# Mutating a minibinder against an Aerococcus reductase

The target is a reductase from Aerococcus, possibly a single domain of it.

Target sequence: MGLLSYLDAYKSMDDLMAEMKRIKTGKRQLYLWRDEETDNIVGIIGFDQDEEKELVLVRYSSVNPSFDQNEITYAMLTALTQEFPMYTISGSLAMSDILKGWALHEQRTMPHIIHHDEEGL

Starting binder sequence: LARLASPSGLFPIRAALEEGENGVIENAVSLLIRAISGRNESSEELAELIRKLAEEMRELFAEEESN

Every complex here is modelled and every binding outcome is predicted from those models, not measured.

## Trial 1: I36->V

Binder I36, in the second helix, rests against target D15, L16, E19 and Y60. Does I36->V tend to improve or spoil predicted binding?

Prediction: It seems to do neither, so the starting design remains the current lead. Valine keeps target D15, L16 and E19 but no longer reaches Y60, a contact that appears dispensable from this position.

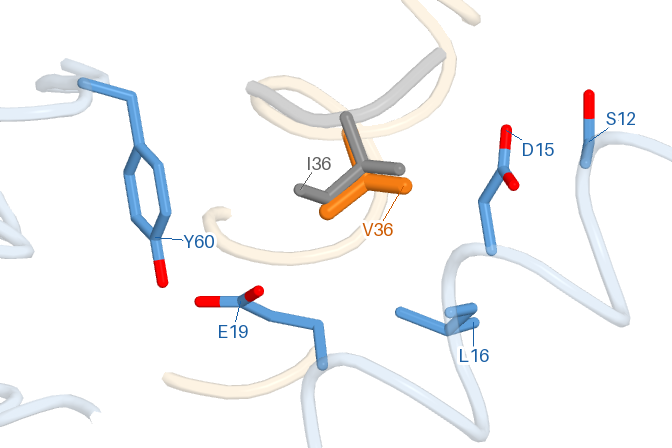
I36->V beside target D15, L16, E19 and Y60, with the old side chain gray, the new one orange and target residues blue. Each close-up shows one of several predicted models, with close polar atoms joined by dashes; some don't hold up in repeat predictions, and the text doesn't count them.

## Trial 2: S6->L

Binder S6 lies in the opening loop, with no steady target contact. Does S6->L make the modelled association less stable?

Prediction: No, stability is about the same, and the lead stays. Leucine grazes target R34, while binder F11 and E21 lose their contacts with that arginine. These changes may offset each other or simply matter little.

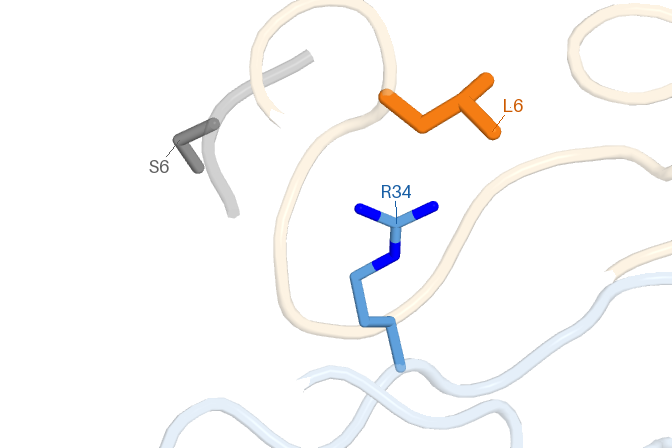
S6->L near target R34, with the old binder overlaid on the new model.

## Trial 3: L53->M

In the third helix, binder L53 lies against target M13 and M20. Could L53->M weaken the predicted interaction?

Prediction: Unlikely; it should stay similar, so leucine is kept. The longer, flexible methionine also reaches target L16 and M17, but binder I36 loses L16. Either hydrophobic side chain seems to suit this methionine-rich patch.

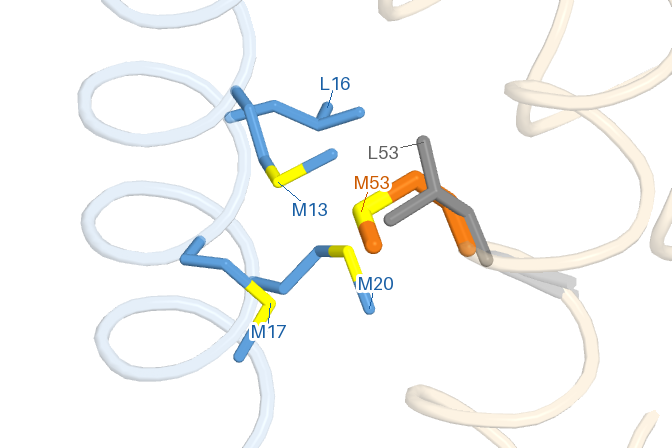
L53->M among target M13, L16, M17 and M20.

## Trial 4: L10->T

Binder L10, on the short strand, nestles among target Y31, W33, M76, A79 and L80. Would the models prefer L10->T over the current lead?

Prediction: No, the lead is expected to bind better and is retained. Threonine loses target Y31 and L80. It probably underfills this hydrophobic pocket, and its hydroxyl is a poor match for the nonpolar lining.

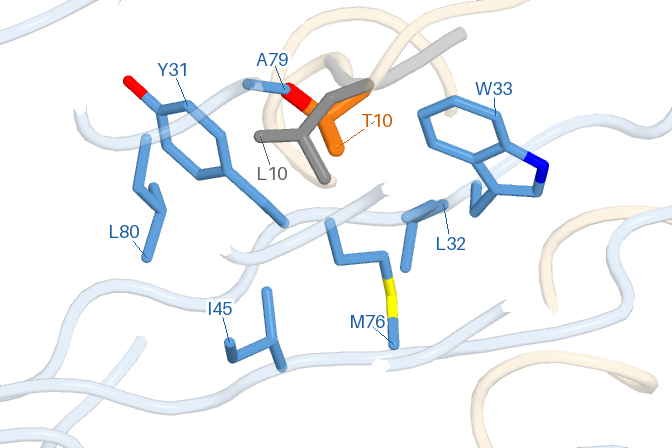
L10->T amid target Y31, W33, M76, A79 and L80.

## Trial 5: F61->E

Binder F61, late in the third helix, leans on target I23 and K24. How does F61->E affect the computed favourability of binding?

Prediction: It is essentially unaffected, and the mutation is set aside. Glutamate makes no steady target contact, while binder L32 picks up target I23. The aromatic ring appears to contribute little that cannot be replaced.

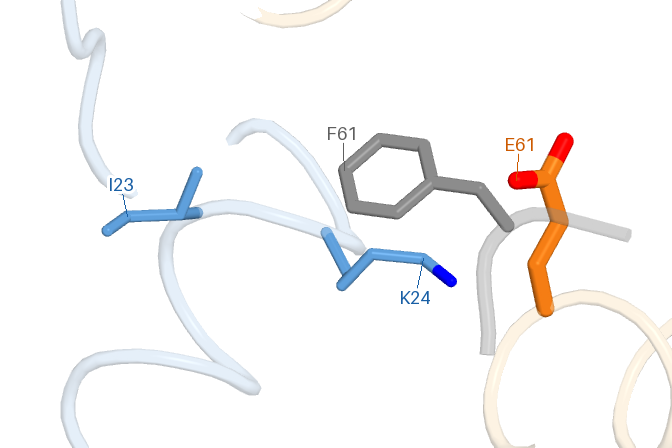
F61->E near target I23 and K24.

## Trial 6: L60->K

Binder L60, also in the third helix, touches target K24. Does L60->K improve predicted binding, or is it a liability?

Prediction: Neither; it is neutral, and the lead holds. Lysine still lies against target K24, perhaps because its hydrocarbon stem can stand in for leucine while the like charges stay apart. Elsewhere, binder P7 gains a backbone hydrogen bond to target R34, and binder F61 loses target I23.

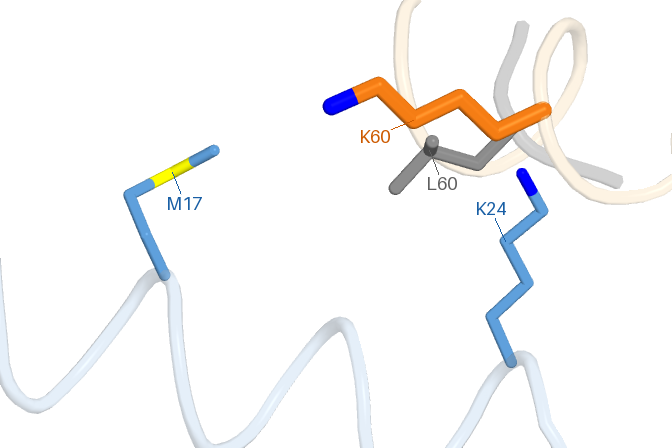
L60->K with target M17 and K24.

## Trial 7: L60->I

The same binder leucine, resting on target K24, now becomes its branched isomer. Does L60->I tend to help or harm modelled binding?

Prediction: Apparently neither, so the lead is unchanged. Isoleucine keeps the contact with target K24, suggesting that the exact shape of a nonpolar side chain matters little here.

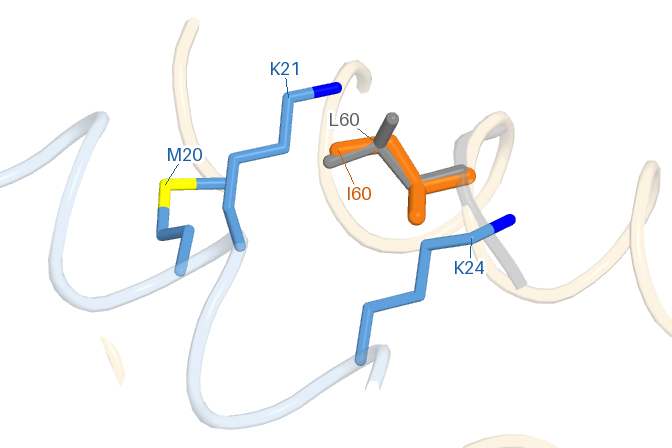
L60->I beside target M20, K21 and K24.

## Trial 8: V24->N

Binder V24, early in the second helix, sits against target I41. Does V24->N destabilize the modelled association?

Prediction: No, stability is about the same, and valine stays. Asparagine still touches target I41 and adds a hydrogen bond to its backbone, while binder P7 gains a backbone hydrogen bond to target R34. The new bonds may only repay the cost of shedding water from polar groups.

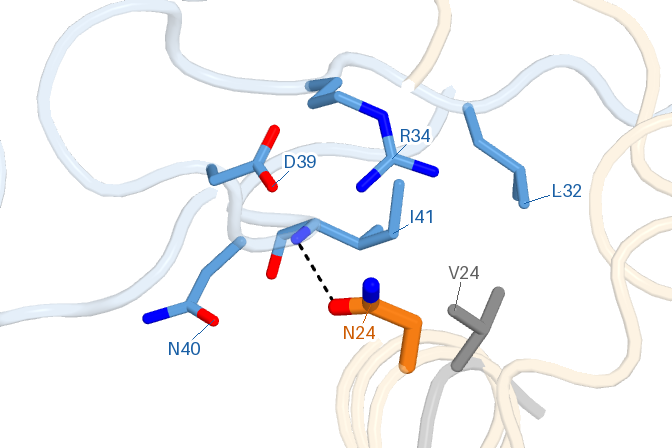
V24->N with target I41 and nearby L32, R34, D39 and N40.

## Trial 9: L60->E

Binder position 60 still holds leucine, in contact with target K24. Could L60->E weaken the predicted interaction?

Prediction: Unlikely; it should strengthen it, and this variant becomes the current lead. Glutamate keeps the contact with target K24 and adds a salt bridge to it. Binder L53 gains target M17, while binder F61 loses target I23 and K24. Since lysine and isoleucine bring no predicted gain, the complementary charge is the likely advantage.

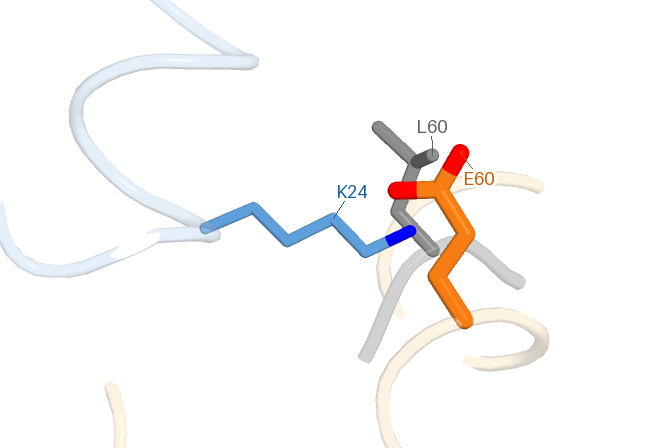
L60->E next to target K24.

## Trial 10: S8->N

Binder S8, in the opening loop, touches target E36. Would the models favor S8->N over the current lead, which now carries E60?

Prediction: No; neither is expected to bind better, so serine stays. Asparagine trades target E36 for a hydrogen bond to target Q82, and binder I36 loses target Y60. The loop seems able to exchange polar partners with little consequence.

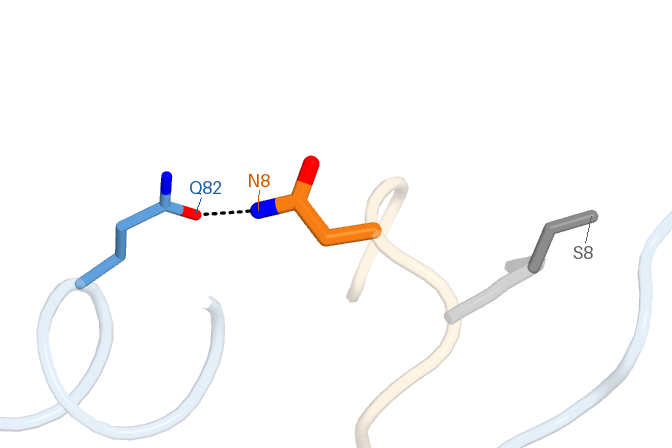
S8->N near target Q82, with the old binder overlaid on the new model.

## Trial 11: F11->L

Binder F11, on the strand, makes a backbone hydrogen bond with target L32 and lays its ring against target L32, R34 and I41. How does F11->L affect the computed favourability of binding?

Prediction: It goes down, and the lead stands. Leucine keeps the backbone bond but falls short of target I41, probably leaving this surface less well covered. Binder E19 replaces binder E21 as the salt-bridge partner of target R34. Binder S8 also loses target E36, and binder E60 loses its salt bridge to target K24.

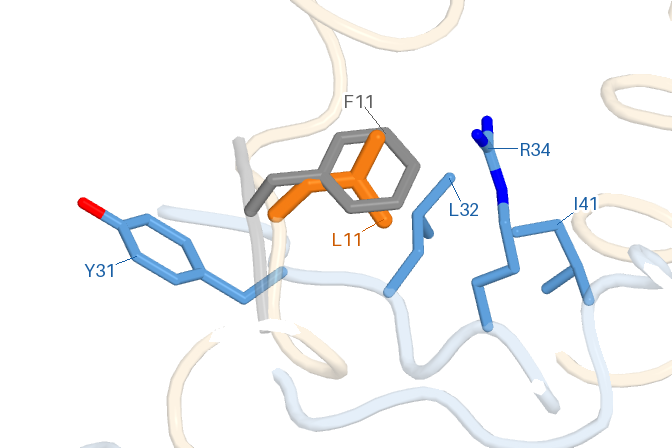
F11->L among target Y31, L32, R34 and I41.

## Trial 12: F11->I

The same binder phenylalanine, spanning target L32, R34 and I41, now becomes isoleucine. Is F11->I an asset or a liability for predicted binding?

Prediction: It is a liability, so phenylalanine is kept. The backbone bond survives, but the side chain touches only target R34. Binder S8 shifts to target W33 and the backbone of target E36, and binder F61 regains target K24. Both replacements miss target I41, suggesting that this site needs the ring's breadth and reach as well as hydrophobicity.

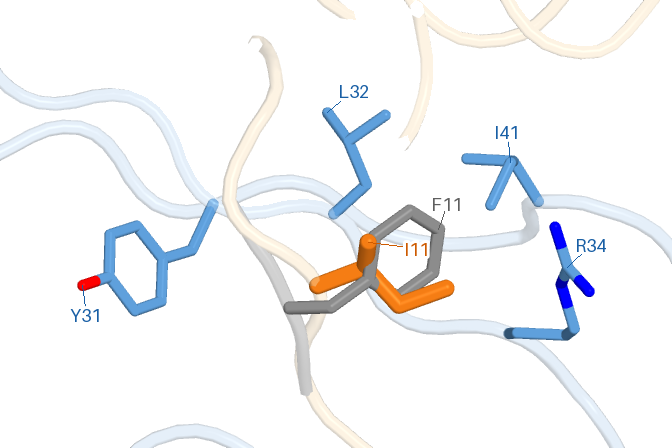
F11->I among target Y31, L32, R34 and I41.

## Trial 13: A2->R

Binder A2, near the N-terminus, has no steady target contact. Does A2->R tend to improve or spoil predicted binding?

Prediction: It seems to do neither, and the lead stays. Arginine finds no lasting partner either, which probably explains the indifference. Binder I36 loses target Y60 and binder L53 loses target M17, without evident cost.

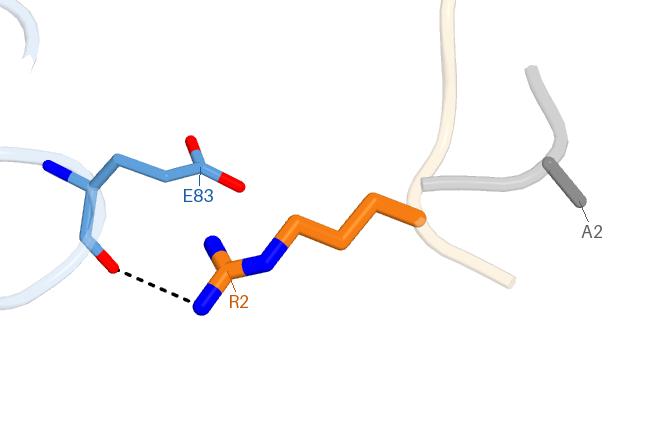
A2->R with target E83, the old binder overlaid on the new model.

## Trial 14: G9->A

Just before the strand, binder G9 forms a backbone hydrogen bond with target R34. Does G9->A make the modelled association less stable?

Prediction: No, stability is about the same, so glycine remains. Alanine preserves the bond and touches target W33, while binder S8 loses target E36 and binder I36 loses target Y60. Glycine's unusual flexibility seems unnecessary here.

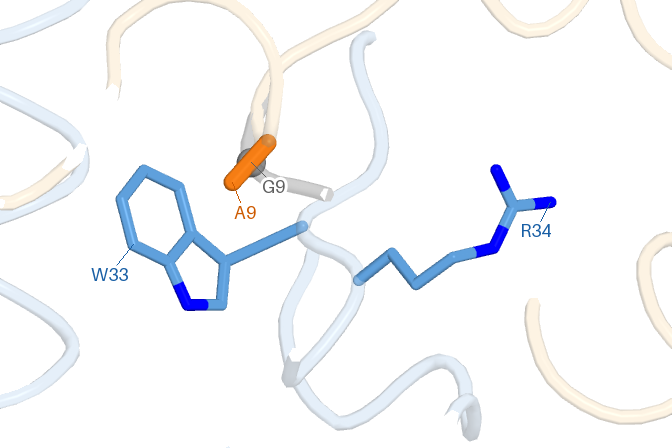
G9->A beside target W33 and R34.

## Trial 15: A16->G

Binder A16, in the first helix, only brushes target L32. Could A16->G weaken the predicted interaction?

Prediction: Yes, it likely does, and the lead is kept. Glycine makes no steady target contact. Losing so light a touch hardly explains the result; glycine may also loosen the helix that follows the binding strand.

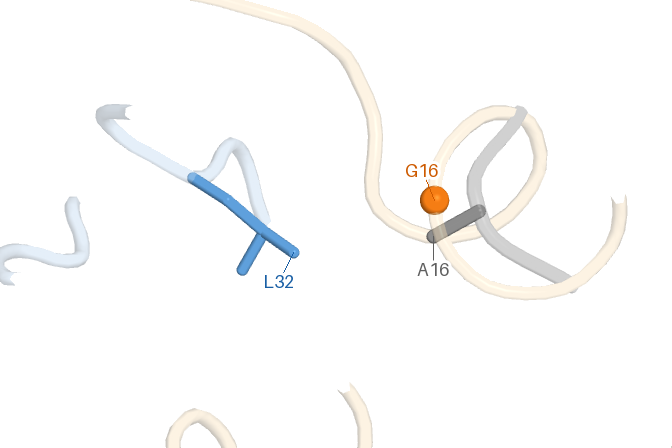
A16->G near target L32.

## Trial 16: G9->M

Binder G9, bonded through its backbone to target R34, now receives a long side chain. Would the models prefer G9->M over the current lead?

Prediction: No; neither is expected to bind better, and the lead is unchanged. Methionine keeps the backbone bond without adding steady packing, and binder S8 loses target E36. Together with alanine, this suggests that the position works mainly through its backbone.

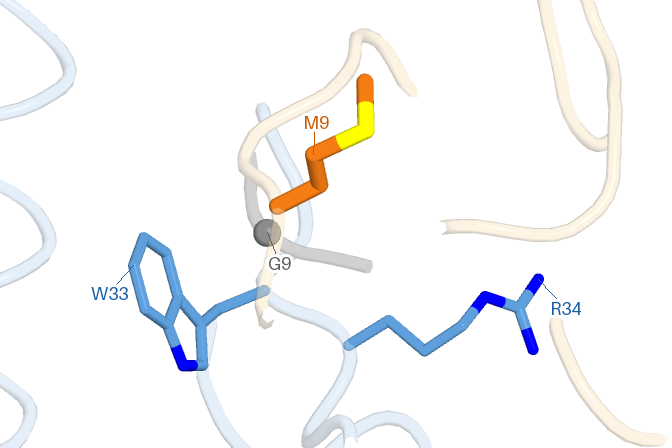
G9->M beside target W33 and R34.

## Trial 17: L4->Q

Binder L4, in the opening loop, makes no lasting contact with the target. How does L4->Q affect the computed favourability of binding?

Prediction: It is essentially unaffected, so leucine stays. Glutamine does not engage the target either, which is probably why the change in polarity makes little difference.

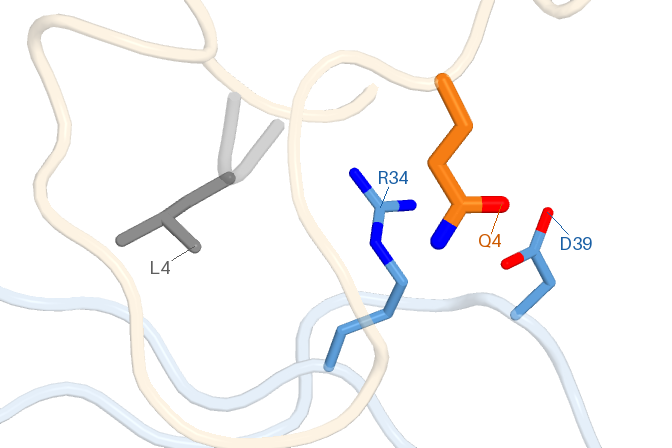
L4->Q with target R34 and D39, the old binder overlaid on the new model.

## Trial 18: A35->Y

Binder A35, in the second helix, sits against target Y60. Does A35->Y improve predicted binding, or is it a liability?

Prediction: It improves binding, and the variant becomes the current lead, carrying E60 with it. Tyrosine also meets target Y60, and its ring plausibly covers more of that aromatic side chain than a methyl group can. Nearby, binder L31 gains target N64 and binder L32 gains target E19, while binder I36 loses target E19 and Y60.

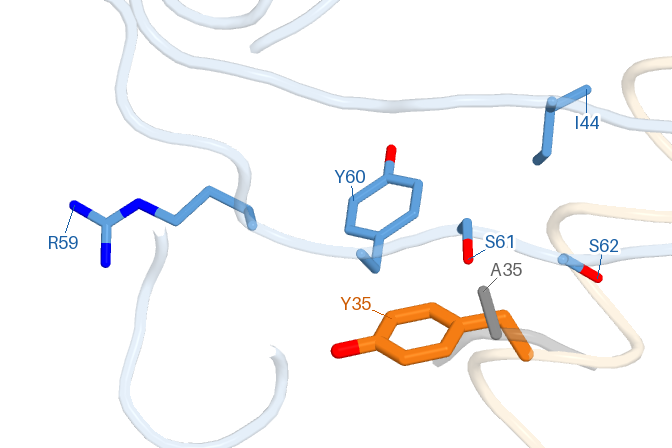
A35->Y with target Y60 and neighboring I44, R59, S61 and S62.

## Trial 19: E60->I

In the current lead, binder E60 lies against target K24, though this model shows no steady salt bridge between them. Does E60->I tend to improve or spoil predicted binding?

Prediction: It spoils it badly, so glutamate is kept. Isoleucine still touches target K24 but offers no opposite charge, which may account for some of the loss. The contacts do not explain its size. In trial 7, isoleucine is neutral relative to leucine, whereas here it replaces glutamate in a binder that also carries Y35.

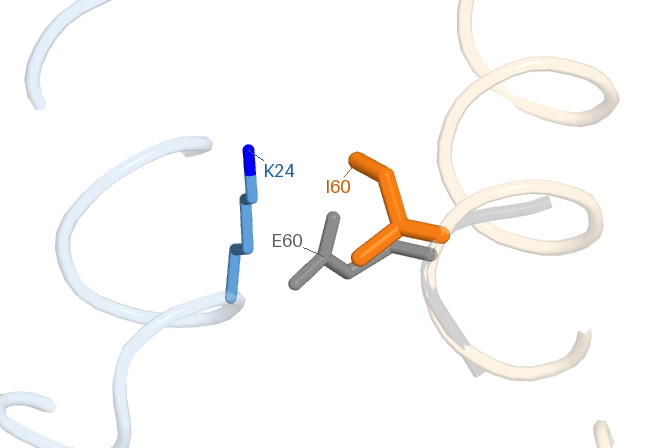
E60->I next to target K24.

## What this target wants from a binder

The best design overall carries A35->Y/L60->E. It is predicted to bind better than the starting design, and its interface is modelled with confidence.

Final binder sequence: LARLASPSGLFPIRAALEEGENGVIENAVSLLIRYISGRNESSEELAELIRKLAEEMREEFAEEESN

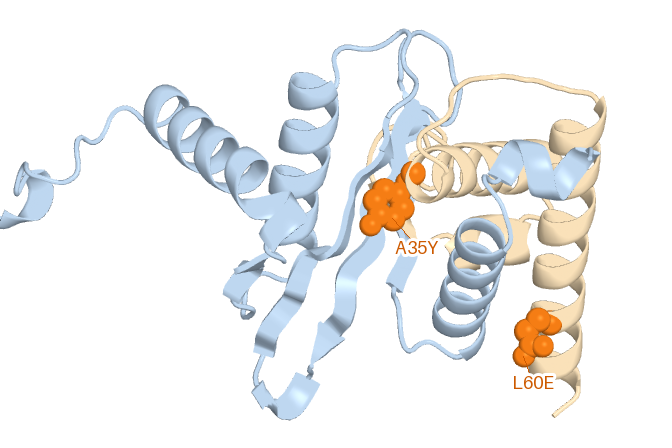
The final complex, with the target pale blue, the binder pale orange and the side chains changed from the start as orange spheres.

The predictions favor a short binder strand paired with the target's strand, through backbone bonds from binder G9, F11 and I13 to target R34, L32 and L30. They favor leucine at binder position 10, filling the pocket around target Y31, W33 and L80, and phenylalanine at 11, reaching target I41. Just beyond, alanine is preferred to glycine at binder position 16.

On the binder's second helix, the models favor tyrosine over alanine at 35, facing target Y60. Binder L31 and L32 pack broadly around target I44, and binder R39, in the following loop, forms a salt bridge with target D8, although no trial tests these residues. On the third helix, leucine or methionine suits binder position 53, and glutamate is favored at 60, opposite target K24.

Binder positions 2, 4, 6, 8, 9, 24, 36 and 61 tolerate the mutations tried, and extra hydrogen bonds alone bring no predicted gain. The changes the predictions disfavor are a smaller polar residue at 10, aliphatic replacements for the ring at 11, glycine at 16 and, most strongly, giving up the glutamate at 60 for isoleucine.